# Designing a Minibinder Against an Archaeal HEPN Domain-Containing Protein, Mutation by Mutation

The target is a HEPN domain-containing protein from Archaea.

Target sequence: MVKSREDLVKWSLRKAEEYLESARQNLDENRLFPAAEEIFRSVETTLEALLYHFGTRKIEYPGKVKKFTGRLALQFLIRDTLARRGRISREEYDRYLALASELHMAGYDHGRVFLERELERDLRFAEDLQTKAKSITKR

Starting minibinder: SALFEYLDELDDAEDDGGDGPGSPRFKRRVATVMRGLYFKARYRILRDLPPDATVEDAQAALERLSEILLRLAREAVTNRAVFEAAVRLYNQ

Predicted starting complex, target first:
């Protein structure tokens, strides 16, 4: 059975909310690496909910072979559908790109650590973005 | 990509106890710095793209980045001064 647009939006927002709740718990317990990953996943999933709301029928994800370049298509879909249309701000889009980069660099830079202060700001960004997305999708 | 294949080869070099340029330990340091530099530069390229840039334009820019960093990595492996310049770029 093909899910409706409204079902995809609701499912994506619920999934994003669960990531956000888990990220808060991990941050409170000083488990910074899981918190950082879940903050990013919450932001991306919130943006996917907006993509569905504004008419995207299917979001294609990279296979294992294209892992290296895999988020580029999604990042451009978000740019064209959301940021360029004013549905999210340029600053919100740039923050999304920065989160993805920070997570990638943490995977390769042996000396890189996350700072609780930085993750708290990132979590607040994710919370604000989800609140905005819920408001937009009620319309 | 050719860059990441080369960097993986640097990481797999067997340790011979040496620590200077060309040694396995130095090669792994080069690989670490080059990966970091790649993802930092990638973010800046994507952030600063013209508004009308396509996915294909971005892919082309990232391929050029990979080619440049592959040449830099090959030089850095046997040249401490080149490696130190790469570290400075990463820290900017």
């Amino acid at each position: 059975m093909v899910k409706s647009r409204e079902d995809l939006v609701k499912w994506s927002l619920r999934k994003a909310e669960e990531y956000l709740e888990s990220a808060r718990q991990n941050l409170d317990e000083n488990r910074l690496f899981p918190a950082a990953e879940e903050i990013f996943r919450s932001v991306e999933t919130t943006l996917e909910a907006l993509l569905y709301h504004f008419g995207t029928r299917k979001i294609e994800y990279p296979g294992k072979v294209k892992k290296f370049t895999g988020r580029l298509a999604l990042q451009f879909l978000i740019r064209d559908t959301l940021a360029r249309r004013g549905r999210i701000s340029r600053e919100e889009y740039d923050r999304y790109l920065a989160l993805a980069s920070e997570l990638h660099m943490a995977g390769y830079d042996h000396g890189r650590v996350f700072l609780e202060r930085e993750l708290e700001r990132d979590l607040r960004f994710a919370e604000d973005l989800q609140t905005k997305a819920k408001s937009i999708t009620k319309r | 990509s050719a860059l990441f294949e080369y960097l993986d080869e640097l990481d797999d070099a067997e340790d011979d106890g040496g620590d200077g340029p060309g040694s396995p330990r130095f090669k792994r340091r080069v690989a670490t710095v080059m990966r970091g530099l790649y993802f930092k530069a990638r973010y800046r390229i994507l952030r600063d793209l013209p508004p009308d840039a396509t996915v294909e334009d971005a892919q082309a820019a990232l391929e050029r980045l990979s080619e440049i960093l592959l040449r830099l990595a090959r030089e850095a492996v046997t040249n401490r001064a080149v490696f130190e310049a790469a570290v400075r770029l990463y820290n900017q």

Every structure, contact and binding effect described here was computed by a model; none was measured in a laboratory.

## 1. Q to E at position 59

The first design carried a single mutation, Q to E at position 59 of the binder. This residue sits in helix 3, where the original Q made only light contact with L72 of the target. The swap keeps the side chain about the same size but gives it a negative charge.

The design scored level with the parent, so the starting sequence stayed in place. E59 made the same light contact with L72 that Q59 had made. L72 is a nonpolar residue, so it probably offered the new charge nothing to pair with.

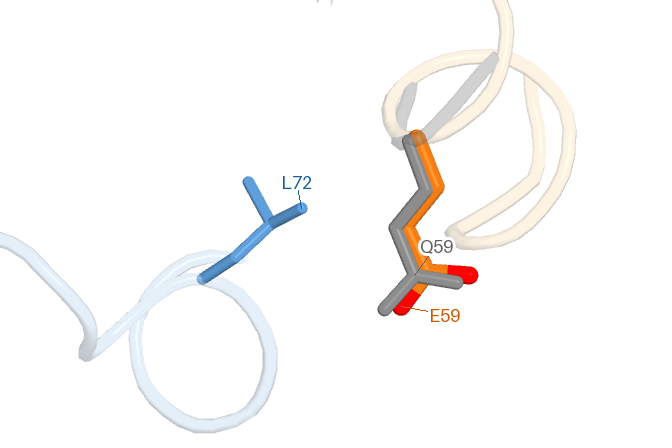
Q to E at position 59, with the old side chain in gray, the new one in orange and target residue L72 in blue. Only one of the repeated predictions is pictured each time, with dashes for its possible hydrogen bonds; the text follows the consensus of the predictions, so the two can differ.

## 2. R to W at position 42 and A to R at position 58

Two mutations came together here. R42, in helix 2 of the binder, lay lightly against L72 and Q75 of the target. A58, in helix 3, was packed against L72 and F76. The first mutation put a large aromatic ring in place of a charged chain, and the second put a long charged chain in place of a very small residue.

The design scored far below the parent and was dropped. The model could not place it on the target with any confidence, so its new contacts cannot be read. A likely contributor is the size and charge of R58, which replaced a small residue that had been nestled against nonpolar L72 and F76. W42 changed at the same time, though, and the blame cannot be divided.

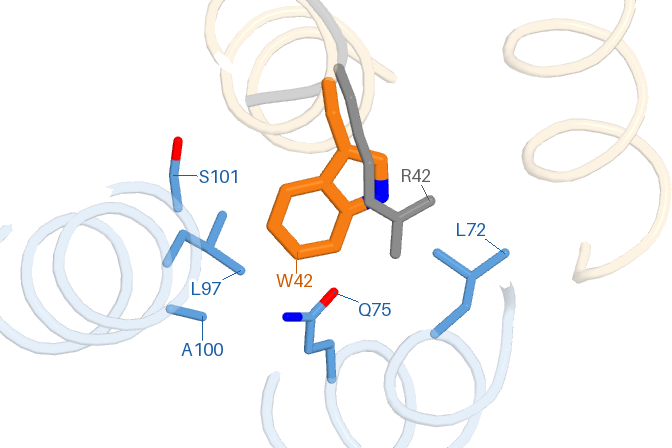
R to W at position 42, laid onto the earlier design's pose, with target residues L72, Q75, L97, A100 and S101.

## 3. F to L at position 39, R to E at position 47 and L to I at position 49

This design changed three residues. F39, in helix 2 of the binder, packed against H104 and Y108 of the target. R47, further along the same helix, lay lightly against R90, D94 and L97. L49, in the loop that follows, was in contact with F76.

Predicted binding was far weaker than the parent's, and the parent was kept. Once again the model gave no trustworthy placement, so no new contacts can be described. The mutation at position 47 reversed a charge close to the target's D94, which may have turned an attraction into a repulsion. With three mutations made at once, that remains one possibility among several.

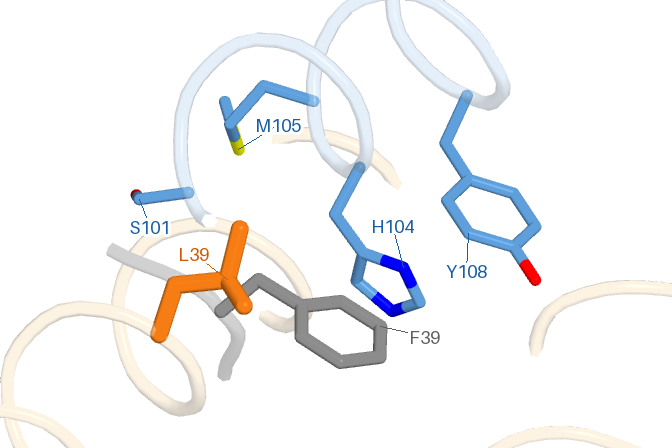
F to L at position 39, with target residues S101, H104, M105 and Y108.

## 4. F to W at position 4 and V to P at position 55

F4, in helix 1 of the binder, rested against F68 of the target. V55, in helix 3, rested against F76. The pair of mutations gave position 4 a larger aromatic ring and position 55 a compact, rigid proline.

The design scored above the parent and became the new parent. W4 left F68 and made slight contact with Y108. P55 kept F76 and added Y61 and F68. Nearby, E56 packed against G63 and its side chain formed an H-bond to the backbone of K64, while L46 moved from L72 to Q75 and A58 lost L72. The wider nonpolar contact around P55 probably helped, but the two mutations were not tested apart.

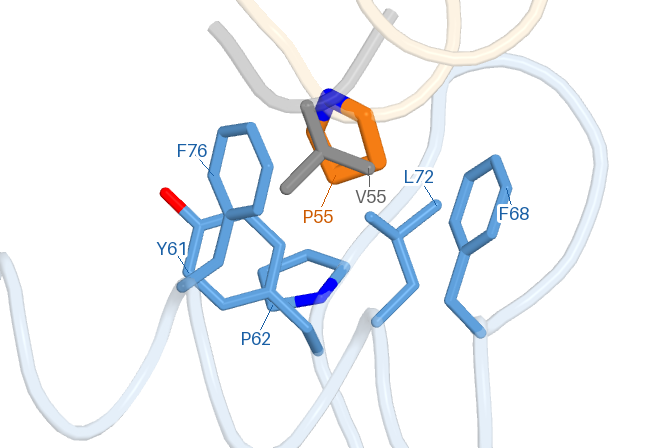
V to P at position 55, with target residues Y61, P62, F68, L72 and F76.

## 5. W to F at position 4, Y to H at position 43 and P to L at position 55

Three positions changed. W4 was making slight contact with the target's Y108, and this mutation restored the original F. Y43, in helix 2 of the binder, packed against L97, A98 and S101. P55 was touching Y61, F68 and F76, and was replaced by a larger, more flexible nonpolar residue.

Together the mutations were predicted to impair binding, so the parent stood. F4 found no lasting contact with the target, while H43 kept all three of Y43's partners. L55 held on to F76 and gained L72 and A73, but lost Y61 and F68. The side chain of E56 also lost its H-bond to the backbone of K64. The poorer fit of L55 around Y61 and F68 may have contributed, although the other two mutations could have mattered as well.

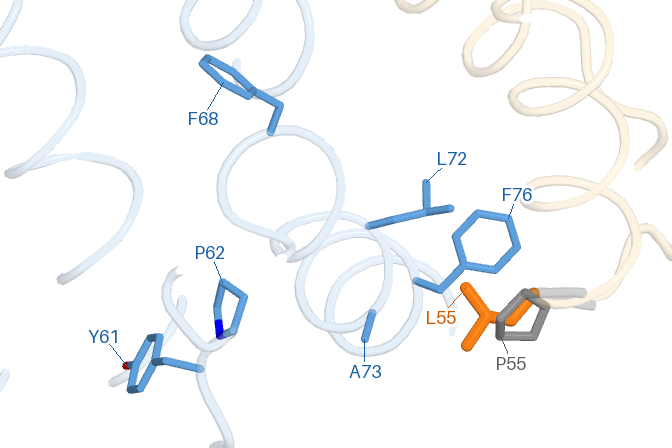
P to L at position 55, with target residues Y61, P62, F68, L72, A73 and F76.

## 6. R to E at position 42

This design had one mutation, in the middle of helix 2. In the parent, R42 had no lasting contact with the target. The mutation reversed the charge at this position from positive to negative.

The design scored above the parent and replaced it. E42 formed a salt bridge with R71 of the target. The likely reason is simple charge pairing: an acid can attract R71, whereas the original arginine carried the same charge as R71.

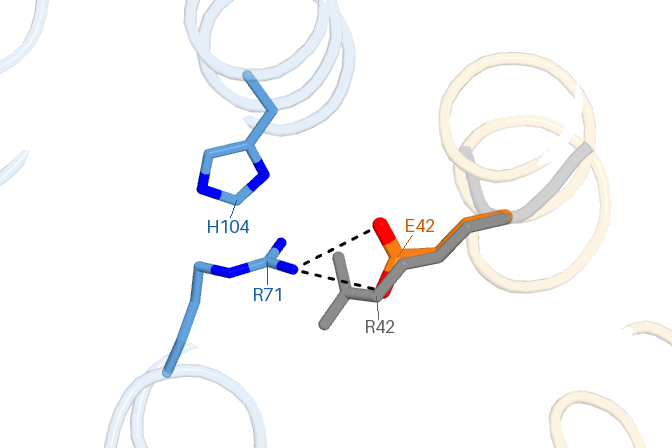
R to E at position 42, with target residues R71 and H104.

## 7. G to Q at position 36, T to S at position 54 and E to F at position 56

G36, in helix 2 of the binder, lay close to M105 of the target with little real contact. T54, in the loop before helix 3, had a similarly slight contact with F76. E56, at the start of helix 3, packed against G63, K64 and F68, and its side chain made an H-bond to the backbone of K64.

Predicted binding was far weaker, and the parent was retained. Q36 gained an H-bond to D109 and packed against it, and S54 behaved much as T54 had. F56 kept G63 and F68 but lost K64 along with the H-bond. Elsewhere, T32 lost its contact with D109 and Y90 lost its H-bond to R112. Replacing a charged residue beside K64 with a nonpolar one may be part of the cause, but the three mutations cannot be separated.

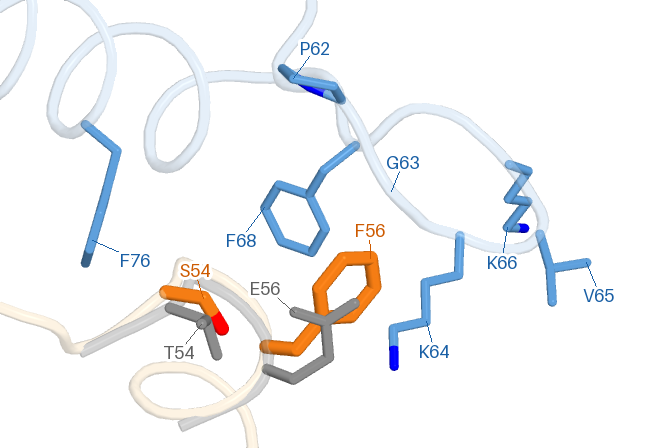
E to F at position 56 and T to S at position 54, with target residues P62, G63, K64, V65, K66, F68 and F76.

## 8. S to E at position 66

Position 66 lies in helix 3 of the binder. S66 had no lasting contact with the target, and the single mutation replaced this small polar residue with a longer, negatively charged one.

The design was predicted to bind about as well as the parent, which was kept. E66 had no lasting contact with the target either. With nothing on the target close by, a change of size and charge here probably had little to act on.

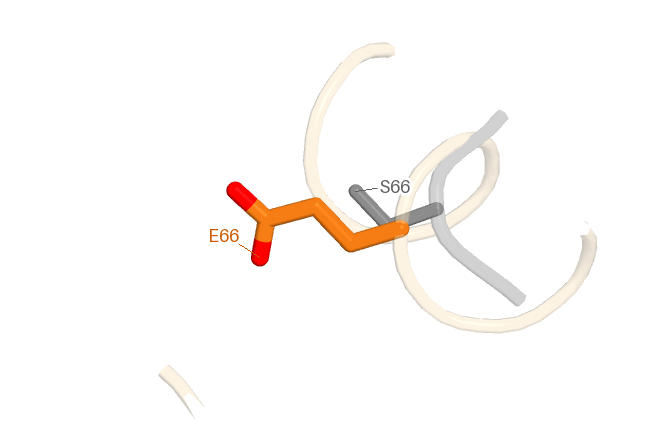
S to E at position 66, where no target residue lies close enough to be drawn.

## 9. E to K at position 42

The mutation returned to position 42 in helix 2, where E42 held its salt bridge with R71 of the target. Lysine is also a long, charged residue, but its charge is positive.

The mutation was predicted to diminish binding, so E42 stayed. K42 made no lasting contact with the target, and Y90, away in helix 4, lost its H-bond to R112. The probable cause is charge: lysine cannot form a salt bridge with R71 and would tend to repel it.

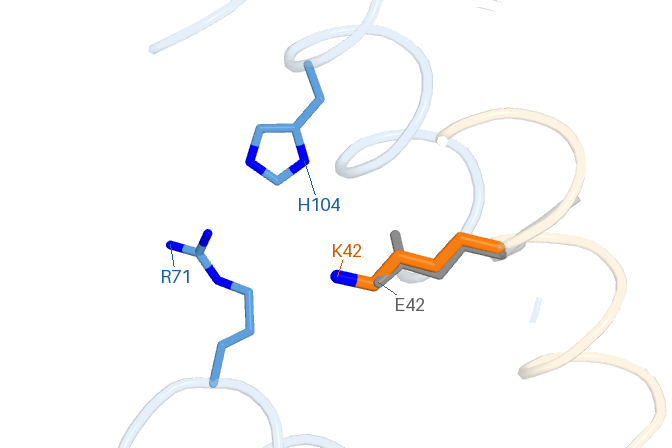
E to K at position 42, with target residues R71 and H104.

## 10. Q to F at position 59

Position 59 in helix 3 came up again, this time in a changed setting. In the current parent, Q59 packed against both F68 and L72 of the target. The mutation exchanged this polar side chain for a bulky aromatic one.

This design scored below the parent and was not carried forward. F59 had no lasting contact with the target, despite the nonpolar character of both former neighbors. The likeliest explanation is size, with the ring too bulky to settle where Q59 had been.

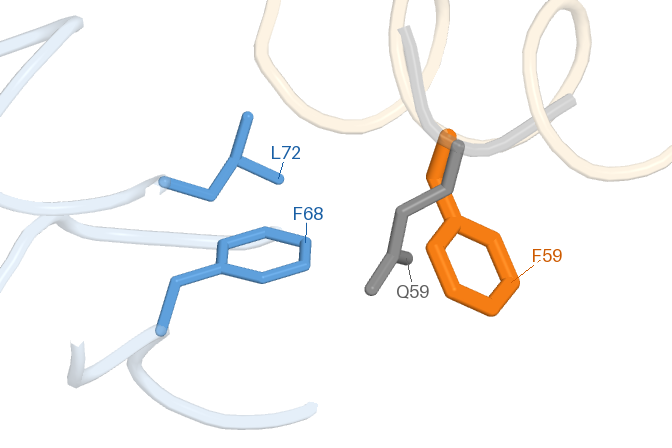
Q to F at position 59, with target residues F68 and L72.

## 11. Q to V at position 59, S to E at position 66 and N to Q at position 91

Three mutations were combined. Q59 packed against the target's F68 and L72. S66, in the same helix, and N91, in helix 4, had no lasting contact with the target. Valine is smaller than glutamine and nonpolar, while the change at position 91 merely lengthens a polar side chain.

Predicted binding was stronger, and the design became the parent. V59 kept F68 and exchanged L72 for K67. E66 and Q91 still did not reach the target. L46 regained L72, and P55 and E56 both packed against V65, though E56 gave up K64, F68 and its H-bond. S to E at position 66 had made no difference when tried alone on the same parent. The compact, nonpolar V59 is therefore a plausible source of the gain, but it was not isolated.

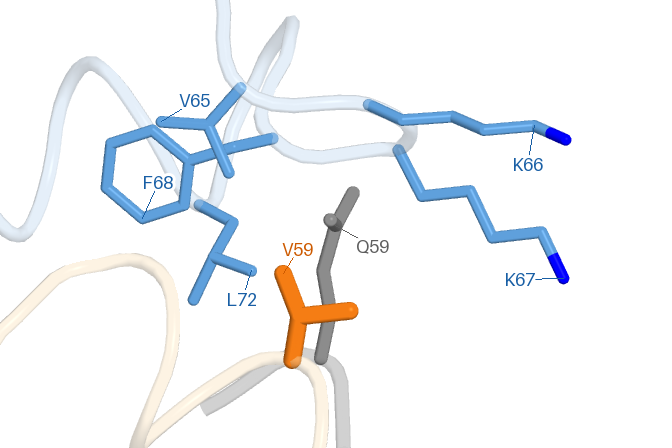
Q to V at position 59, with target residues V65, K66, K67, F68 and L72.

## 12. F to W at position 39 and E to I at position 42

Both mutations fell in helix 2. F39 packed against H104 and Y108 of the target, and its backbone made an H-bond to S101. E42 held the salt bridge with R71. The mutations brought in a larger aromatic residue and an uncharged, nonpolar one.

The design scored far below the parent, which remained in place. W39 kept H104 and Y108 but lost the backbone H-bond to S101. I42 made no lasting contact, and R47 lost D94. Isoleucine has no charge to offer R71, which probably contributed, though the larger ring at position 39 may have done harm too.

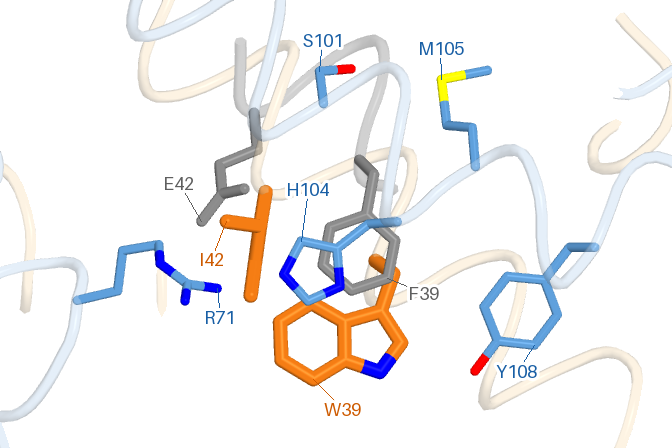
F to W at position 39 and E to I at position 42, with target residues R71, S101, H104, M105 and Y108.

## 13. R to A at position 47 and P to R at position 55

R47, in helix 2, packed against D94 of the target and made an H-bond to R90 through its backbone. P55, in helix 3, was surrounded by Y61, V65, F68 and F76. One mutation removed a long charged side chain, and the other introduced one.

The pair was predicted to impair binding severely, and neither mutation was kept. A47 had only slight contact with R90, D94 and L97. R55 kept F76 and met A73, but lost Y61, V65 and F68. The salt bridge between the binder's E63 and the target's K67 disappeared as well. A positive charge is probably a poor match for the nonpolar surroundings of position 55, but the loss of R47 could also have weighed heavily.

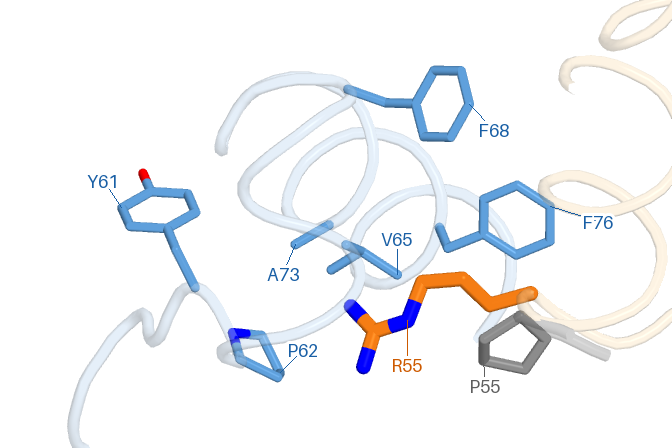
P to R at position 55, with target residues Y61, P62, V65, F68, A73 and F76.

## 14. E to T at position 42

This single mutation replaced E42, the partner of the target's R71, with threonine, which is shorter, polar and uncharged.

Predicted binding was far weaker, so E42 was kept. T42 had no lasting contact with the target, although W4 now packed against Y108. Losing the negative charge opposite R71 is the likely reason for the drop. The contacts do not explain why threonine fell further behind its parent than lysine had behind its own.

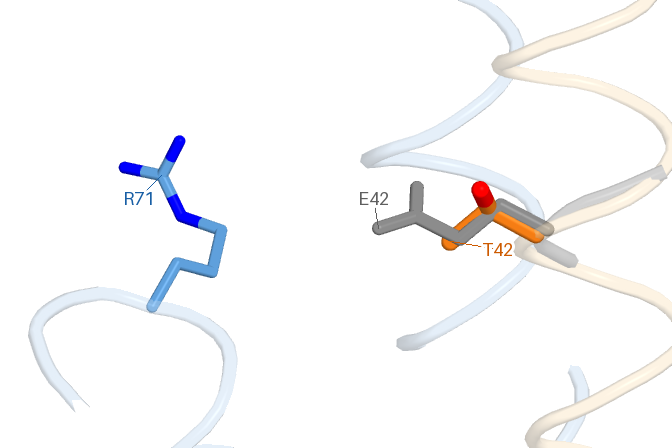
E to T at position 42, with target residue R71.

## 15. V to F at position 59

V59, in helix 3, packed against K67 and F68 of the target. The mutation again placed a bulky aromatic ring at this position, now in place of valine.

The design scored below the parent, and V59 remained. F59 kept F68 but lost K67. Its neighbors suffered too: L46 lost L72, while P55 and E56 both lost V65. As with the earlier phenylalanine here, the side chain was probably too large, and this time it seems to have disturbed the packing around it.

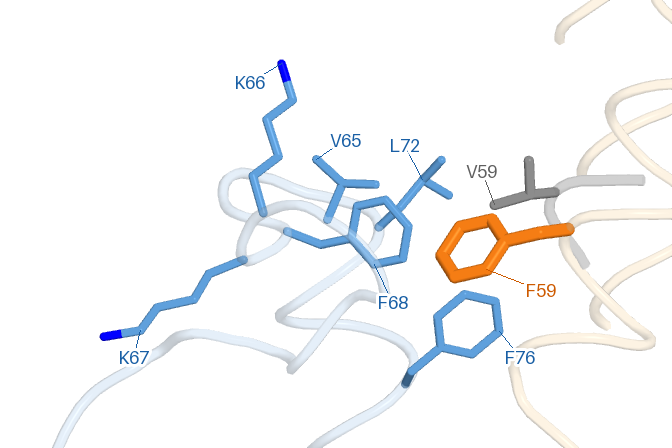
V to F at position 59, with target residues V65, K66, K67, F68, L72 and F76.

## 16. Y to H at position 90

Y90 lies in helix 4, near the end of the binder. It formed H-bonds to D109 and R112 of the target and packed against D109. Histidine is also a ring, but a smaller one without tyrosine's hydroxyl group.

The mutation was predicted to diminish binding, and the parent was unchanged. H90 kept only slight contact with D109, and both H-bonds were gone. The smaller side chain probably could not replace what tyrosine had provided through its size and hydroxyl.

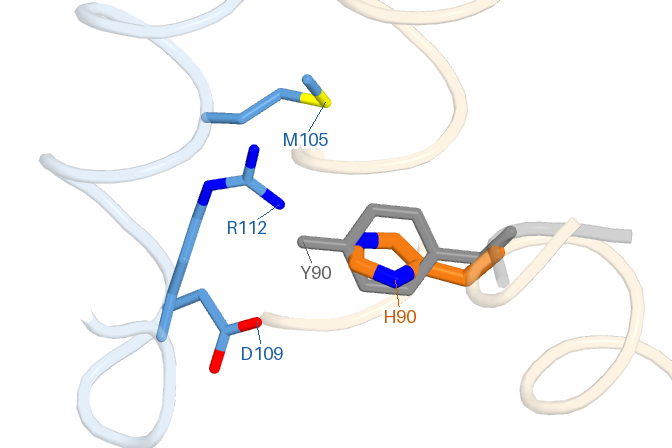
Y to H at position 90, with target residues M105, D109 and R112.

## 17. R to M at position 35

R35, in helix 2, packed against Y108 of the target. Methionine is also long and flexible but carries no charge.

The design matched the parent in predicted binding, so R35 stayed. M35 packed against Y108 just as R35 had. This suggests that the length of the side chain matters more here than its charge.

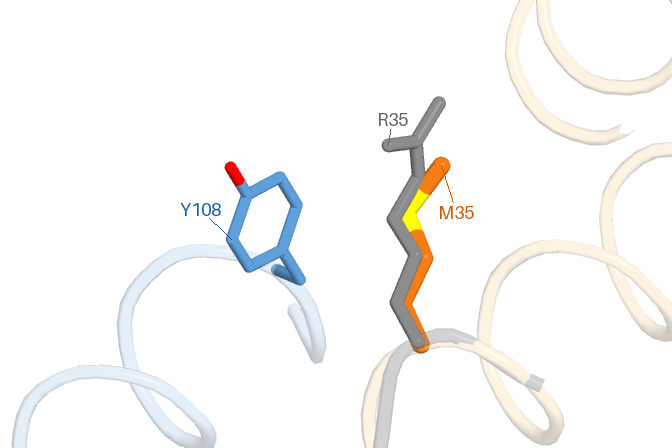
R to M at position 35, with target residue Y108.

## 18. R to Q at position 35, Y to H at position 43 and A to V at position 53

Three mutations were made together. R35 packed against Y108 of the target, and Y43 against L97, A98 and S101. A53, in the loop before helix 3, made an H-bond to R79 through its backbone.

The design scored far below the parent and was set aside. Q35 and H43 kept the contacts of the residues they replaced. V53 lost the backbone H-bond and lay only lightly against F76 and R79, while R47 lost its own backbone H-bond to R90. The bulkier side chain at position 53 may have shifted the loop, but the other two mutations cannot be cleared.

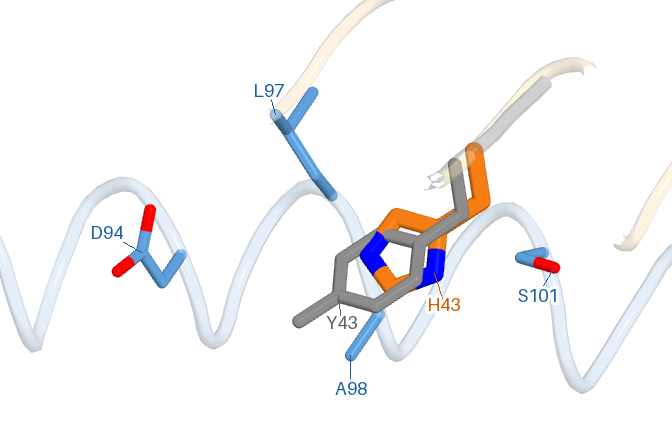
Y to H at position 43, with target residues D94, L97, A98 and S101.

## 19. E to Y at position 42 and E to L at position 63

Each of these residues held a salt bridge: E42 with the target's R71, and E63, in helix 3, with K67. Both mutations removed a negative charge, one in favor of a large aromatic residue and the other in favor of a nonpolar one.

Predicted binding was far weaker, and the parent was kept. Y42 found new partners, packing against L72, making an H-bond to Q75 and another, through its side chain, to the backbone of L72. L63 still packed against K67. Y43 gained A100 and H104 but lost A98, T32 lost D109, and F39 lost its backbone H-bond to S101. The new contacts apparently did not make up for the two missing charge pairs, though the share of each is unknown.

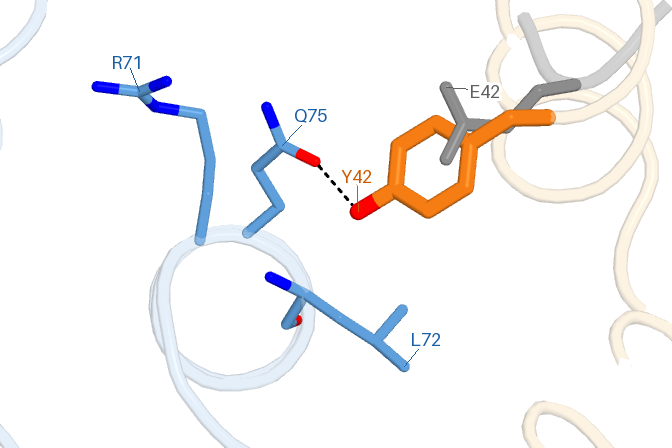
E to Y at position 42, with target residues R71, L72 and Q75.

## The best design

The best design overall was the one that introduced V59, E66 and Q91, built on the earlier W4, P55 and E42. It was predicted to bind far more strongly than the starting minibinder.

Best design: SALWEYLDELDDAEDDGGDGPGSPRFKRRVATVMRGLYFKAEYRILRDLPPDATPEDAVAALERLEEILLRLAREAVTNRAVFEAAVRLYQQ

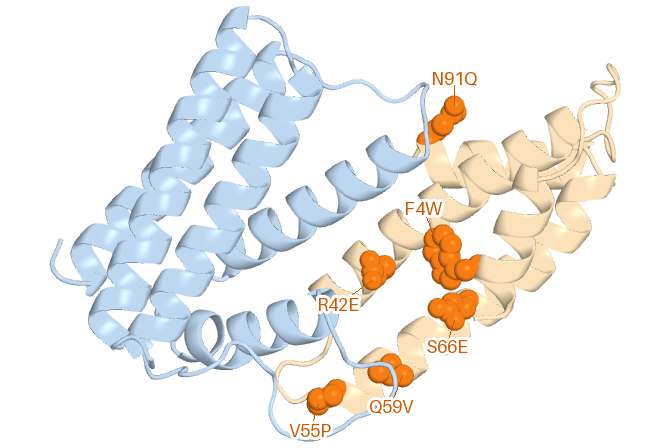
The whole complex, with the target in pale blue, the binder in pale orange and the side chains that differ from the start as orange spheres.

## What this target wants from a binder

The predictions favor matching charge with charge. The clearest case is position 42, which faces the target's R71 and favors glutamate. Introducing it alone raised the score, and replacing it alone with lysine or threonine lowered it. E63 appears to play a similar part opposite K67, but it was replaced only alongside E42. R47 sits near D94, and both designs that replaced it fell far behind, each with other mutations present.

Around Y61, V65, F68 and F76, the predictions favor compact, nonpolar side chains. P55 fits this description, though it was never tested alone. At position 59, valine came in with a gain it shared with two other mutations, while phenylalanine lowered the score both times it was tried alone. Bulky rings are best avoided there, as is a positive charge at position 55, with less certainty.

Along helix 2, F39 and Y43 lie against the target's second helical patch, from L97 to Y108. Keeping these aromatic residues is the cautious choice, since their replacements appeared only in combinations that lost. Position 35 needs a side chain that can cover Y108, and arginine and methionine served equally well. Y90 should stay, because histidine lost its H-bonds to D109 and R112 and lowered the score. In the loop, A53 supports a backbone H-bond to R79, and a bulkier residue there is a risk, though an unproven one.

Positions that do not touch the target, such as 66, can tolerate change, but offer little direct leverage on predicted binding.